# A minibinder for a Frankiaceae peptidase M41 domain-containing protein

The target was a peptidase M41 domain-containing protein from Frankiaceae, possibly a single domain of it.

Target sequence: MSKDHRRIVAVHEAGHWLAAREYAARGVQATLTTTPRGGARGITTLRRWRGSDLQFVAYTLAGATAARLITGDAGLHGSDDLQVARTVCRNIHADISDAEHLAATLVRTHRRHIERAARQLYDTGRI

Starting binder sequence: MILDYEDIGQWLQYITYLLDKAKKILKKKGDKNSKSIKKIIKKLDKADDETDEAVEEFIKEFEKD

This is the structural model for those sequences.
Amino acid sequence: MSKDHRRIVAVHEAGHWLAAREYAARGVQATLTTTPRGGARGITTLRRWRGSDLQFVAYTLAGATAARLITGDAGLHGSDDLQVARTVCRNIHADISDAEHLAATLVRTHRRHIERAARQLYDTGRI
Amino acid sequence: MILDYEDIGQWLQYITYLLDKAKKILKKKGDKNSKSIKKIIKKLDKADDETDEAVEEFIKEFEKD
Repeated sequence: MSKDHRRIVAVHEAGHWLAAREYAARGVQATLTTTPRGGARGITTLRRWRGSDLQFVAYTLAGATAARLITGDAGLHGSDDLQVARTVCRNIHADISDAEHLAATLVRTHRRHIERAARQLYDTGRI
Repeated sequence: MILDYEDIGQWLQYITYLLDKAKKILKKKGDKNSKSIKKIIKKLDKADDETDEAVEEFIKEFEKD
């Protein structure tokens, strides 16, 4: 079994996807595909952001948060999620730990939904 | 140079967030009767649409393998 890499990526993207939906973003979708080297890569996209600034930071952190809490591995190393989160926090004068707490709370509250979404993403490549 | 598609995707979502934030501020604080404010919002709507198109093209490239 290609142990958990595809699942870790799926859970990471499902975390973003769930957070965006909970914060009323529009046009939310996630995609999972195979890289040229046979690994997995994913992306979550949205068309319109409707939440607060702090909620956007929590959304940005929700992928790694979900992967860490559900699979034990934060997932997508090399992602700019943290850089974007820090940039927004600096611009709005917010403490990133507040968004980290929001993201963790969201993931704990909706764990089963995230796991179902991750399974669908893993199985079909799209949600 | 190795292209990390996840990194590009997140920066495209940051652009969408910024466009939506700018429109929200203009709608909340701008003069609702100003022709210039209305024009700025219309141009930001177009930028949102162009960003949506860029994201769609990026997803196609992302899915090609």

Every structure and binding effect described here was predicted by computation, and none was measured.

Design 1. The binder swaps Asp4His and Gln13Leu were expected to reduce affinity and were dropped. Gln13, in the binder's first helix, had hydrogen-bonded to the backbone of target Leu46. Leucine lay against target Thr45 and Leu46 without that bond, a plausible cause of the decline, since binder loop position 4 only grazed the target either way.

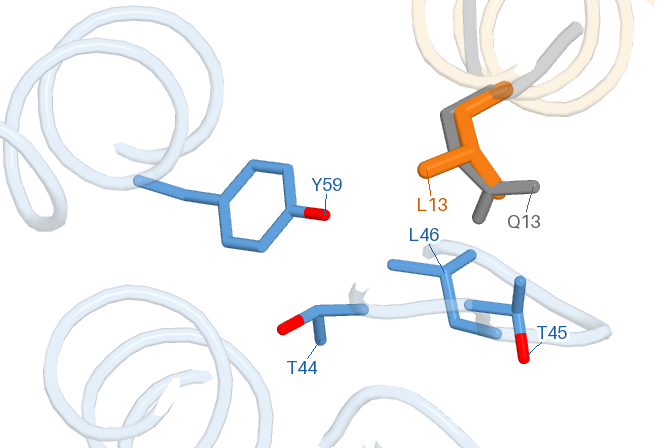
Gln13Leu, with the old side chain gray, the new one orange, and target Thr44, Thr45, Leu46 and Tyr59 blue. The close-ups each come from a single predicted structure, whose polar contacts are dashed; the text follows the consensus of the predictions, so the two can differ.

Design 2. With Tyr5Ser and Asp20Ser, the binder scored level with the starting design, which was retained. Position 5 gave up only a faint contact with target Arg41. Ser20 preserved the aspartate's hydrogen bond to the backbone of target Trp49, suggesting that a small, neutral polar group could serve there.

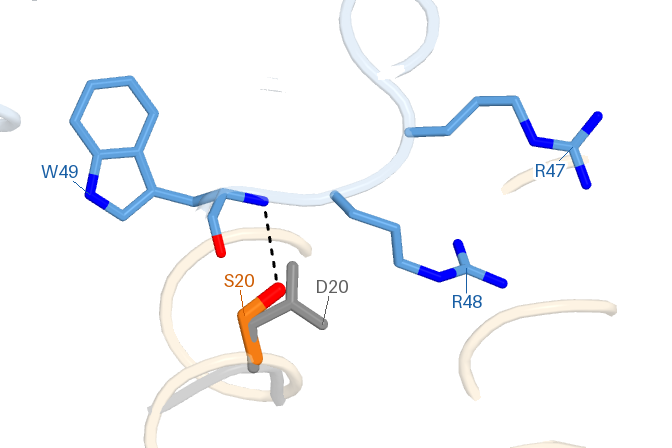
Asp20Ser beside target Arg47, Arg48 and Trp49.

Design 3. Asp48Trp and Asp65Gln were predicted to be very harmful and were discarded. Asp48, in the binder's second helix, had formed a salt bridge with target Arg48, while the terminal Asp65 hardly reached the target. The altered binder could not be placed reliably, so its new contacts were unknown.

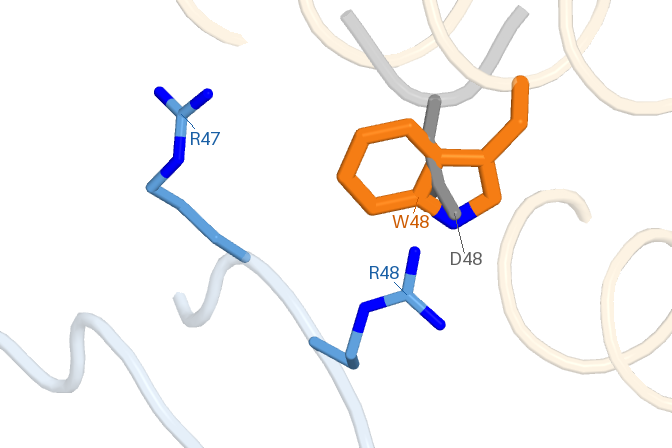
Asp48Trp near target Arg47 and Arg48.

Design 4. The pair Tyr17Gln and Lys21Arg scored far below the starting design. Binder Tyr17 had nestled among target Trp49, Phe56 and Val88 and hydrogen-bonded to target Asp53, the salt-bridge partner of binder Lys21. No dependable model of the complex emerged. Because arginine preserved the positive charge, removal of the aromatic ring seemed the likelier cause.

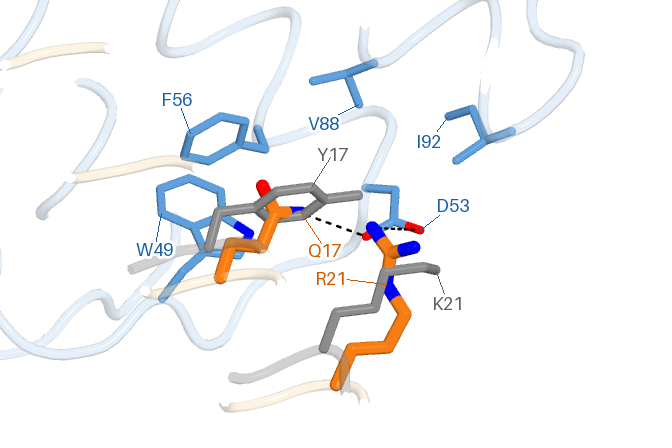
Tyr17Gln and Lys21Arg with target Trp49, Asp53, Phe56 and Val88.

Design 5. When Lys23Asn was combined with Asp48Trp, the modelled interaction became much weaker, and the starting design stood. Replacing binder Lys23 should have relieved repulsion from target Arg48, yet the binder's placement was again uncertain. Two such results with Asp48Trp cast suspicion on the bulky indole, although it was never tested alone.

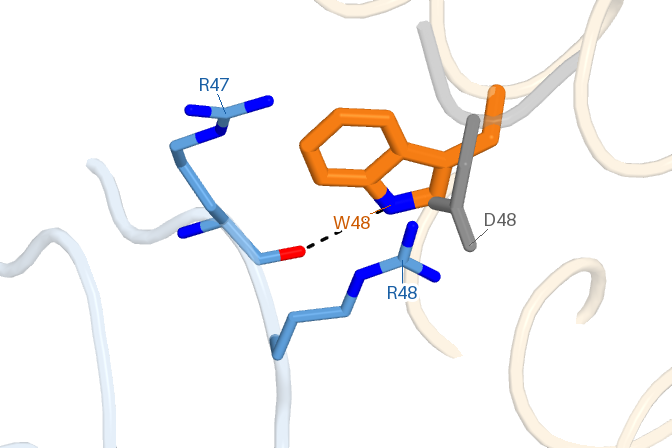
Asp48Trp shown with target Arg47 and Arg48.

Design 6. Gln10Arg, Asp49Gln and Val55Ala left predicted affinity about the same and were not adopted. Binder Arg10 exchanged a hydrogen bond to target Thr60 for bonds to His16 and Tyr59 and a salt bridge with Asp81. Meanwhile, binder position 49 lost its salt bridge with target Arg48, and position 55 its contact with target Thr45. Gains and losses may have cancelled.

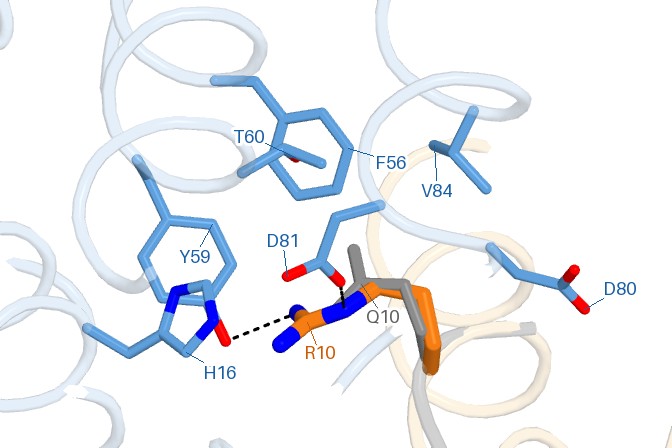
Gln10Arg among target His16, Tyr59, Thr60, Asp80 and Asp81.

Design 7. Thr16Val alone was expected to enhance affinity and gave the best design so far. In the binder's first helix, threonine had only skimmed the target loop from Leu46 to Trp49, whereas valine settled against Leu46 and Arg48. A methyl in place of a hydroxyl probably better suited the leucine and the arginine's hydrocarbon stem.

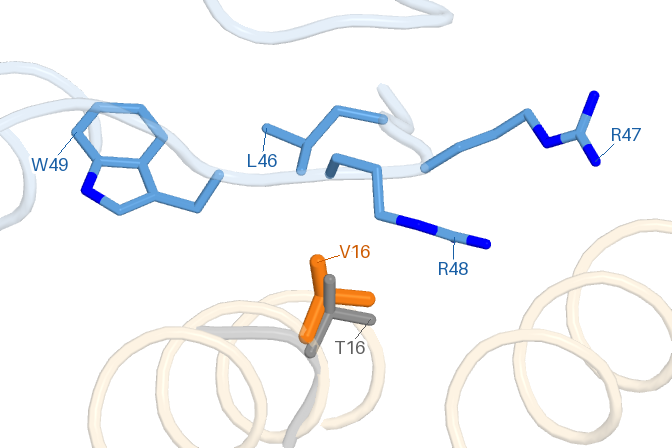
Thr16Val beside target Leu46, Arg47, Arg48 and Trp49.

Design 8. Adding Asp20Met and Ile59Ser made the modelled interaction far weaker, so neither was kept. Methionine touched target Trp49 as aspartate had, but serine lost most of the isoleucine's contact with target Thr45. A hydrogen bond from binder Lys24 to the backbone of target Gly51 also vanished. These modest changes did not fully explain so large a drop.

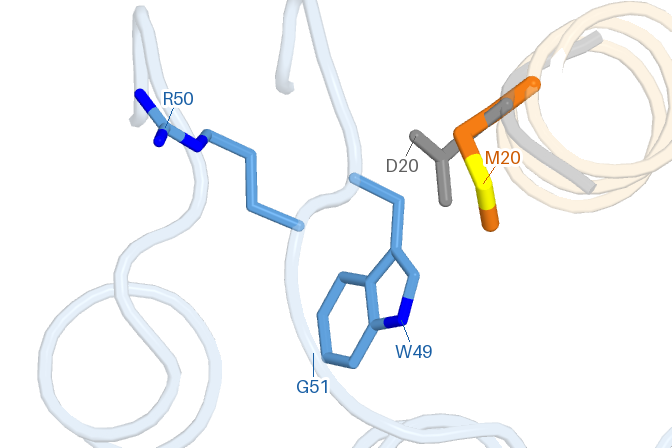
Asp20Met near target Trp49, Arg50 and Gly51.

Design 9. Tyr5Phe was predicted to be harmless but no improvement, and tyrosine stayed. In the best design so far, binder Tyr5 rested on target Arg41. Phenylalanine made no lasting contact, which implied that this interaction contributed little.

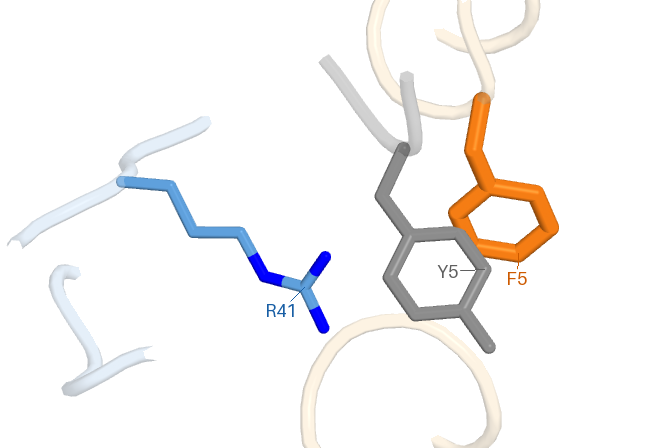
Tyr5Phe with target Arg41.

Design 10. Together, Gln13Arg and Glu63His scored below the best design so far and were set aside. Binder Arg13 bonded to target Tyr59, Asp81 and the Thr44 backbone, but abandoned the Leu46 backbone, as leucine had. Binder His63 traded a salt bridge with target Arg126 for contacts with Thr31 and Thr33. Either loss might have outweighed the additions.

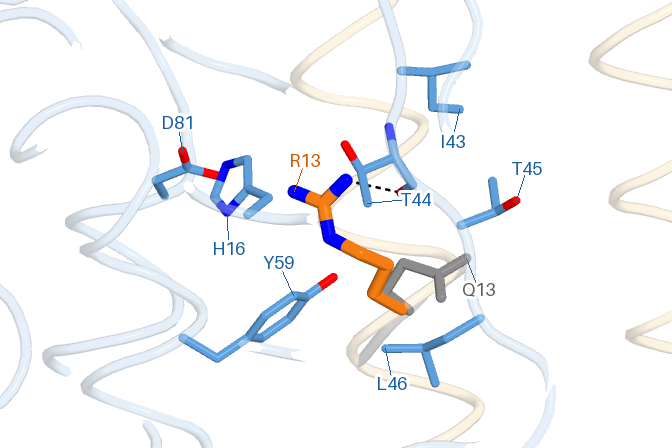
Gln13Arg among target Thr44, Thr45, Leu46, Tyr59 and Asp81.

Design 11. Lower affinity was predicted for Tyr5His, Tyr14Ser and Lys21Arg, and none was carried forward. Binder His5 gained a hydrogen bond to target Arg41, and binder Arg21 maintained the salt bridge with target Asp53. Serine, however, was too short to cover target Val84 and Val88 as the tyrosine ring had, making lost hydrophobic contact the likeliest explanation.

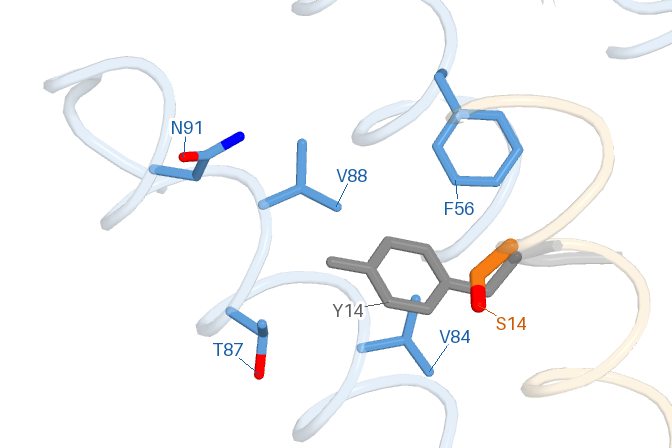
Tyr14Ser facing target Phe56, Val84, Thr87 and Val88.

Design 12. Glu6Lys with Val16Ala was expected to reduce affinity sharply and was rejected. The binder had no trustworthy position on the target, so only the old contacts offered clues. Glu6 had been marginal to the interface, whereas shortening Val16 presumably sacrificed its fit against target Leu46 and Arg48.

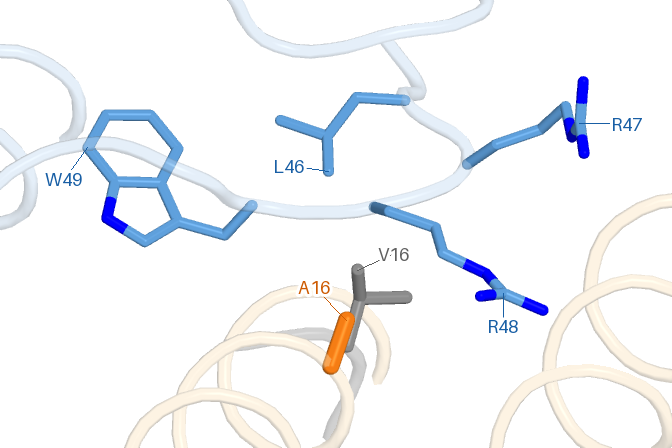
Val16Ala beside target Leu46, Arg47, Arg48 and Trp49.

Design 13. Gly9Ser and Glu56Asp scored above the best design so far, and both were kept. Where glycine had scarcely met target Ile43, serine lay against it and hydrogen-bonded to the exposed backbone of target Thr44. In the binder's second helix, Asp56 formed a salt bridge with target Arg47, which glutamate had no longer been holding. Either swap could have supplied the gain.

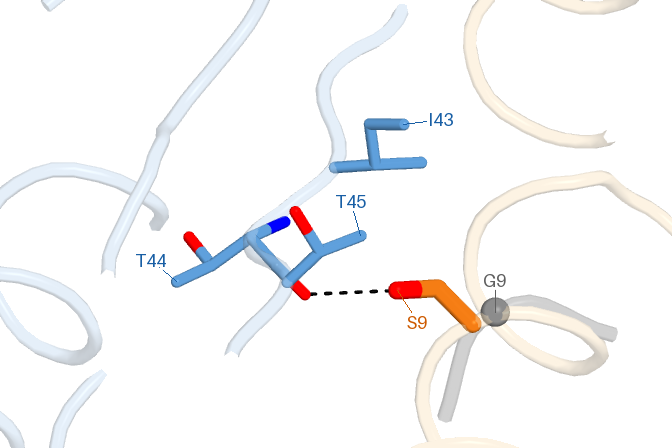
Gly9Ser alongside target Ile43, Thr44 and Thr45.

Design 14. With Gln13Asn and Val55Ile, the modelled interaction grew stronger, and this became the best design so far. The shorter amide of binder Asn13 retained the bond to the target's Leu46 backbone and added bonds to Tyr59 and the Thr44 backbone, which binder Ser9 released. Isoleucine met target Thr45 and Arg47, as valine had. The richer hydrogen bonding pointed to asparagine, though isoleucine's extra bulk may have contributed.

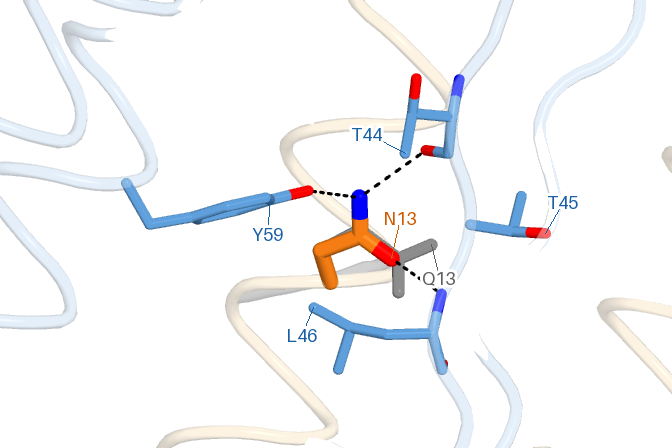
Gln13Asn with target Thr44, Thr45, Leu46 and Tyr59.

Design 15. The combination of Glu6Lys, Gln10Ser and Asp48Gln was predicted to be helpful and was carried forward. Binder Glu6 had sat near the like charge of target Glu13. Lysine instead formed a salt bridge with target Asp81, hydrogen-bonded to His16, and touched His12 and Leu76. Binder position 10 shifted its hydrogen bond from target Tyr59 to Asp81, while binder Gln48 stayed against target Arg48. Better charge matching was a reasonable explanation, and the result made Val16Ala the stronger suspect in design 12.

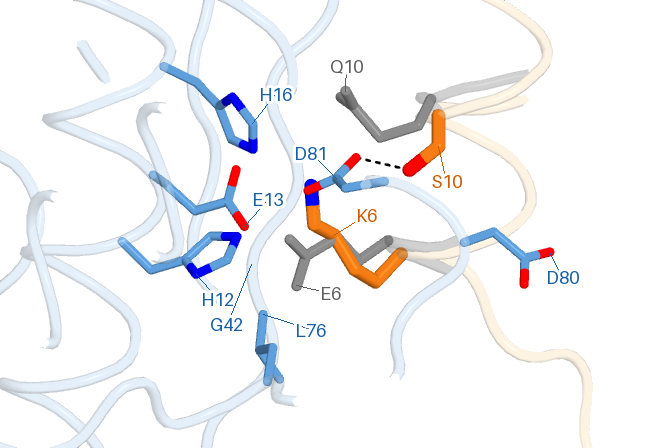
Glu6Lys and Gln10Ser among target His12, Glu13, His16, Leu76, Asp80 and Asp81.

Design 16. Asp7Lys and Lys32Gly made no appreciable difference to predicted affinity and were not retained. Binder Lys7 turned a repulsion from target Asp80 into a salt bridge, but neighbouring Lys6 lost its hold on target His12, His16 and Asp81, perhaps offsetting the benefit. Position 32, in a binder loop, made no stable target contact in either form.

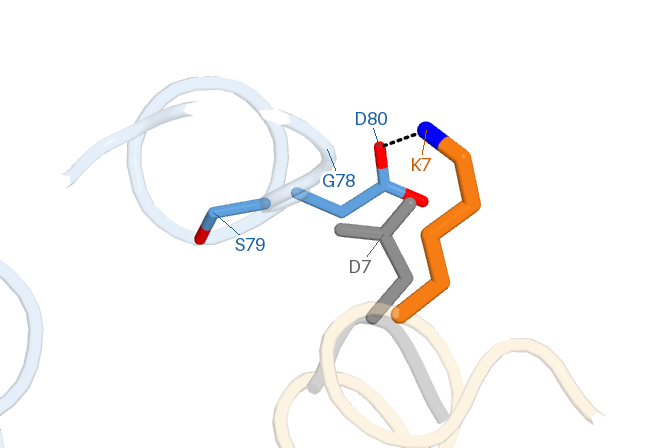
Asp7Lys near target Gly78, Ser79 and Asp80.

Design 17. After Asp7Glu, Tyr14Phe and Asp20Gln, the modelled interaction was weaker, and the swaps were dropped. Each removed a polar contact with the target: Glu7 lost the bond to the Asp80 backbone, Phe14 the bond to Asn91, and Gln20 the salt bridge with Arg50. Binder Lys6 also let go of target His16 and Asp81. Packing largely survived, suggesting that the polar losses mattered, though no single swap could be blamed.

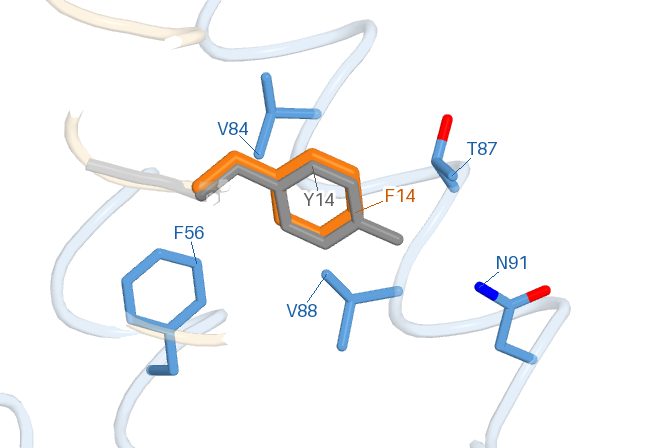
Tyr14Phe facing target Val84, Thr87, Val88 and Asn91.

The best design overall was design 15, which scored far above the start and had a confidently predicted interface. It carried Glu6Lys, Gly9Ser, Gln10Ser, Gln13Asn, Thr16Val, Asp48Gln, Val55Ile and Glu56Asp.

Final binder sequence: MILDYKDISSWLNYIVYLLDKAKKILKKKGDKNSKSIKKIIKKLDKAQDETDEAIDEFIKEFEKD

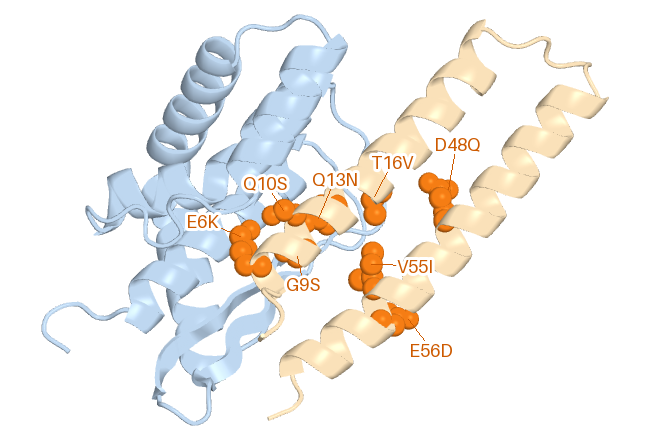
The final complex, with the target pale blue, the binder pale orange, and side chains that differ from the start as orange spheres.

The predictions favored a binder whose first helix laid aromatic side chains, Trp11, Tyr14 and Tyr17, across target Val84, Val88, Phe56 and Trp49, each adding a hydrogen bond. They preferred valine at binder position 16, the only gain traced to a single swap. The favored combinations put lysine at 6 and serine at 10 near target Asp81, serine at 9 against target Ile43, and a short amide at 13 to meet the target backbone at Thr44 and Leu46.

On the second helix, the favored design covered the target's strands with hydrophobic Ile55, Phe58 and Phe62, while acidic residues at 52, 56 and 63 paired with target Arg48, Arg47 and Arg126. Judging from swaps made in combination, the predictions disfavored tryptophan at binder position 48, leucine or arginine at 13, alanine at 16, loss of the ring at 14 or 17, and methionine at 20 together with serine at 59.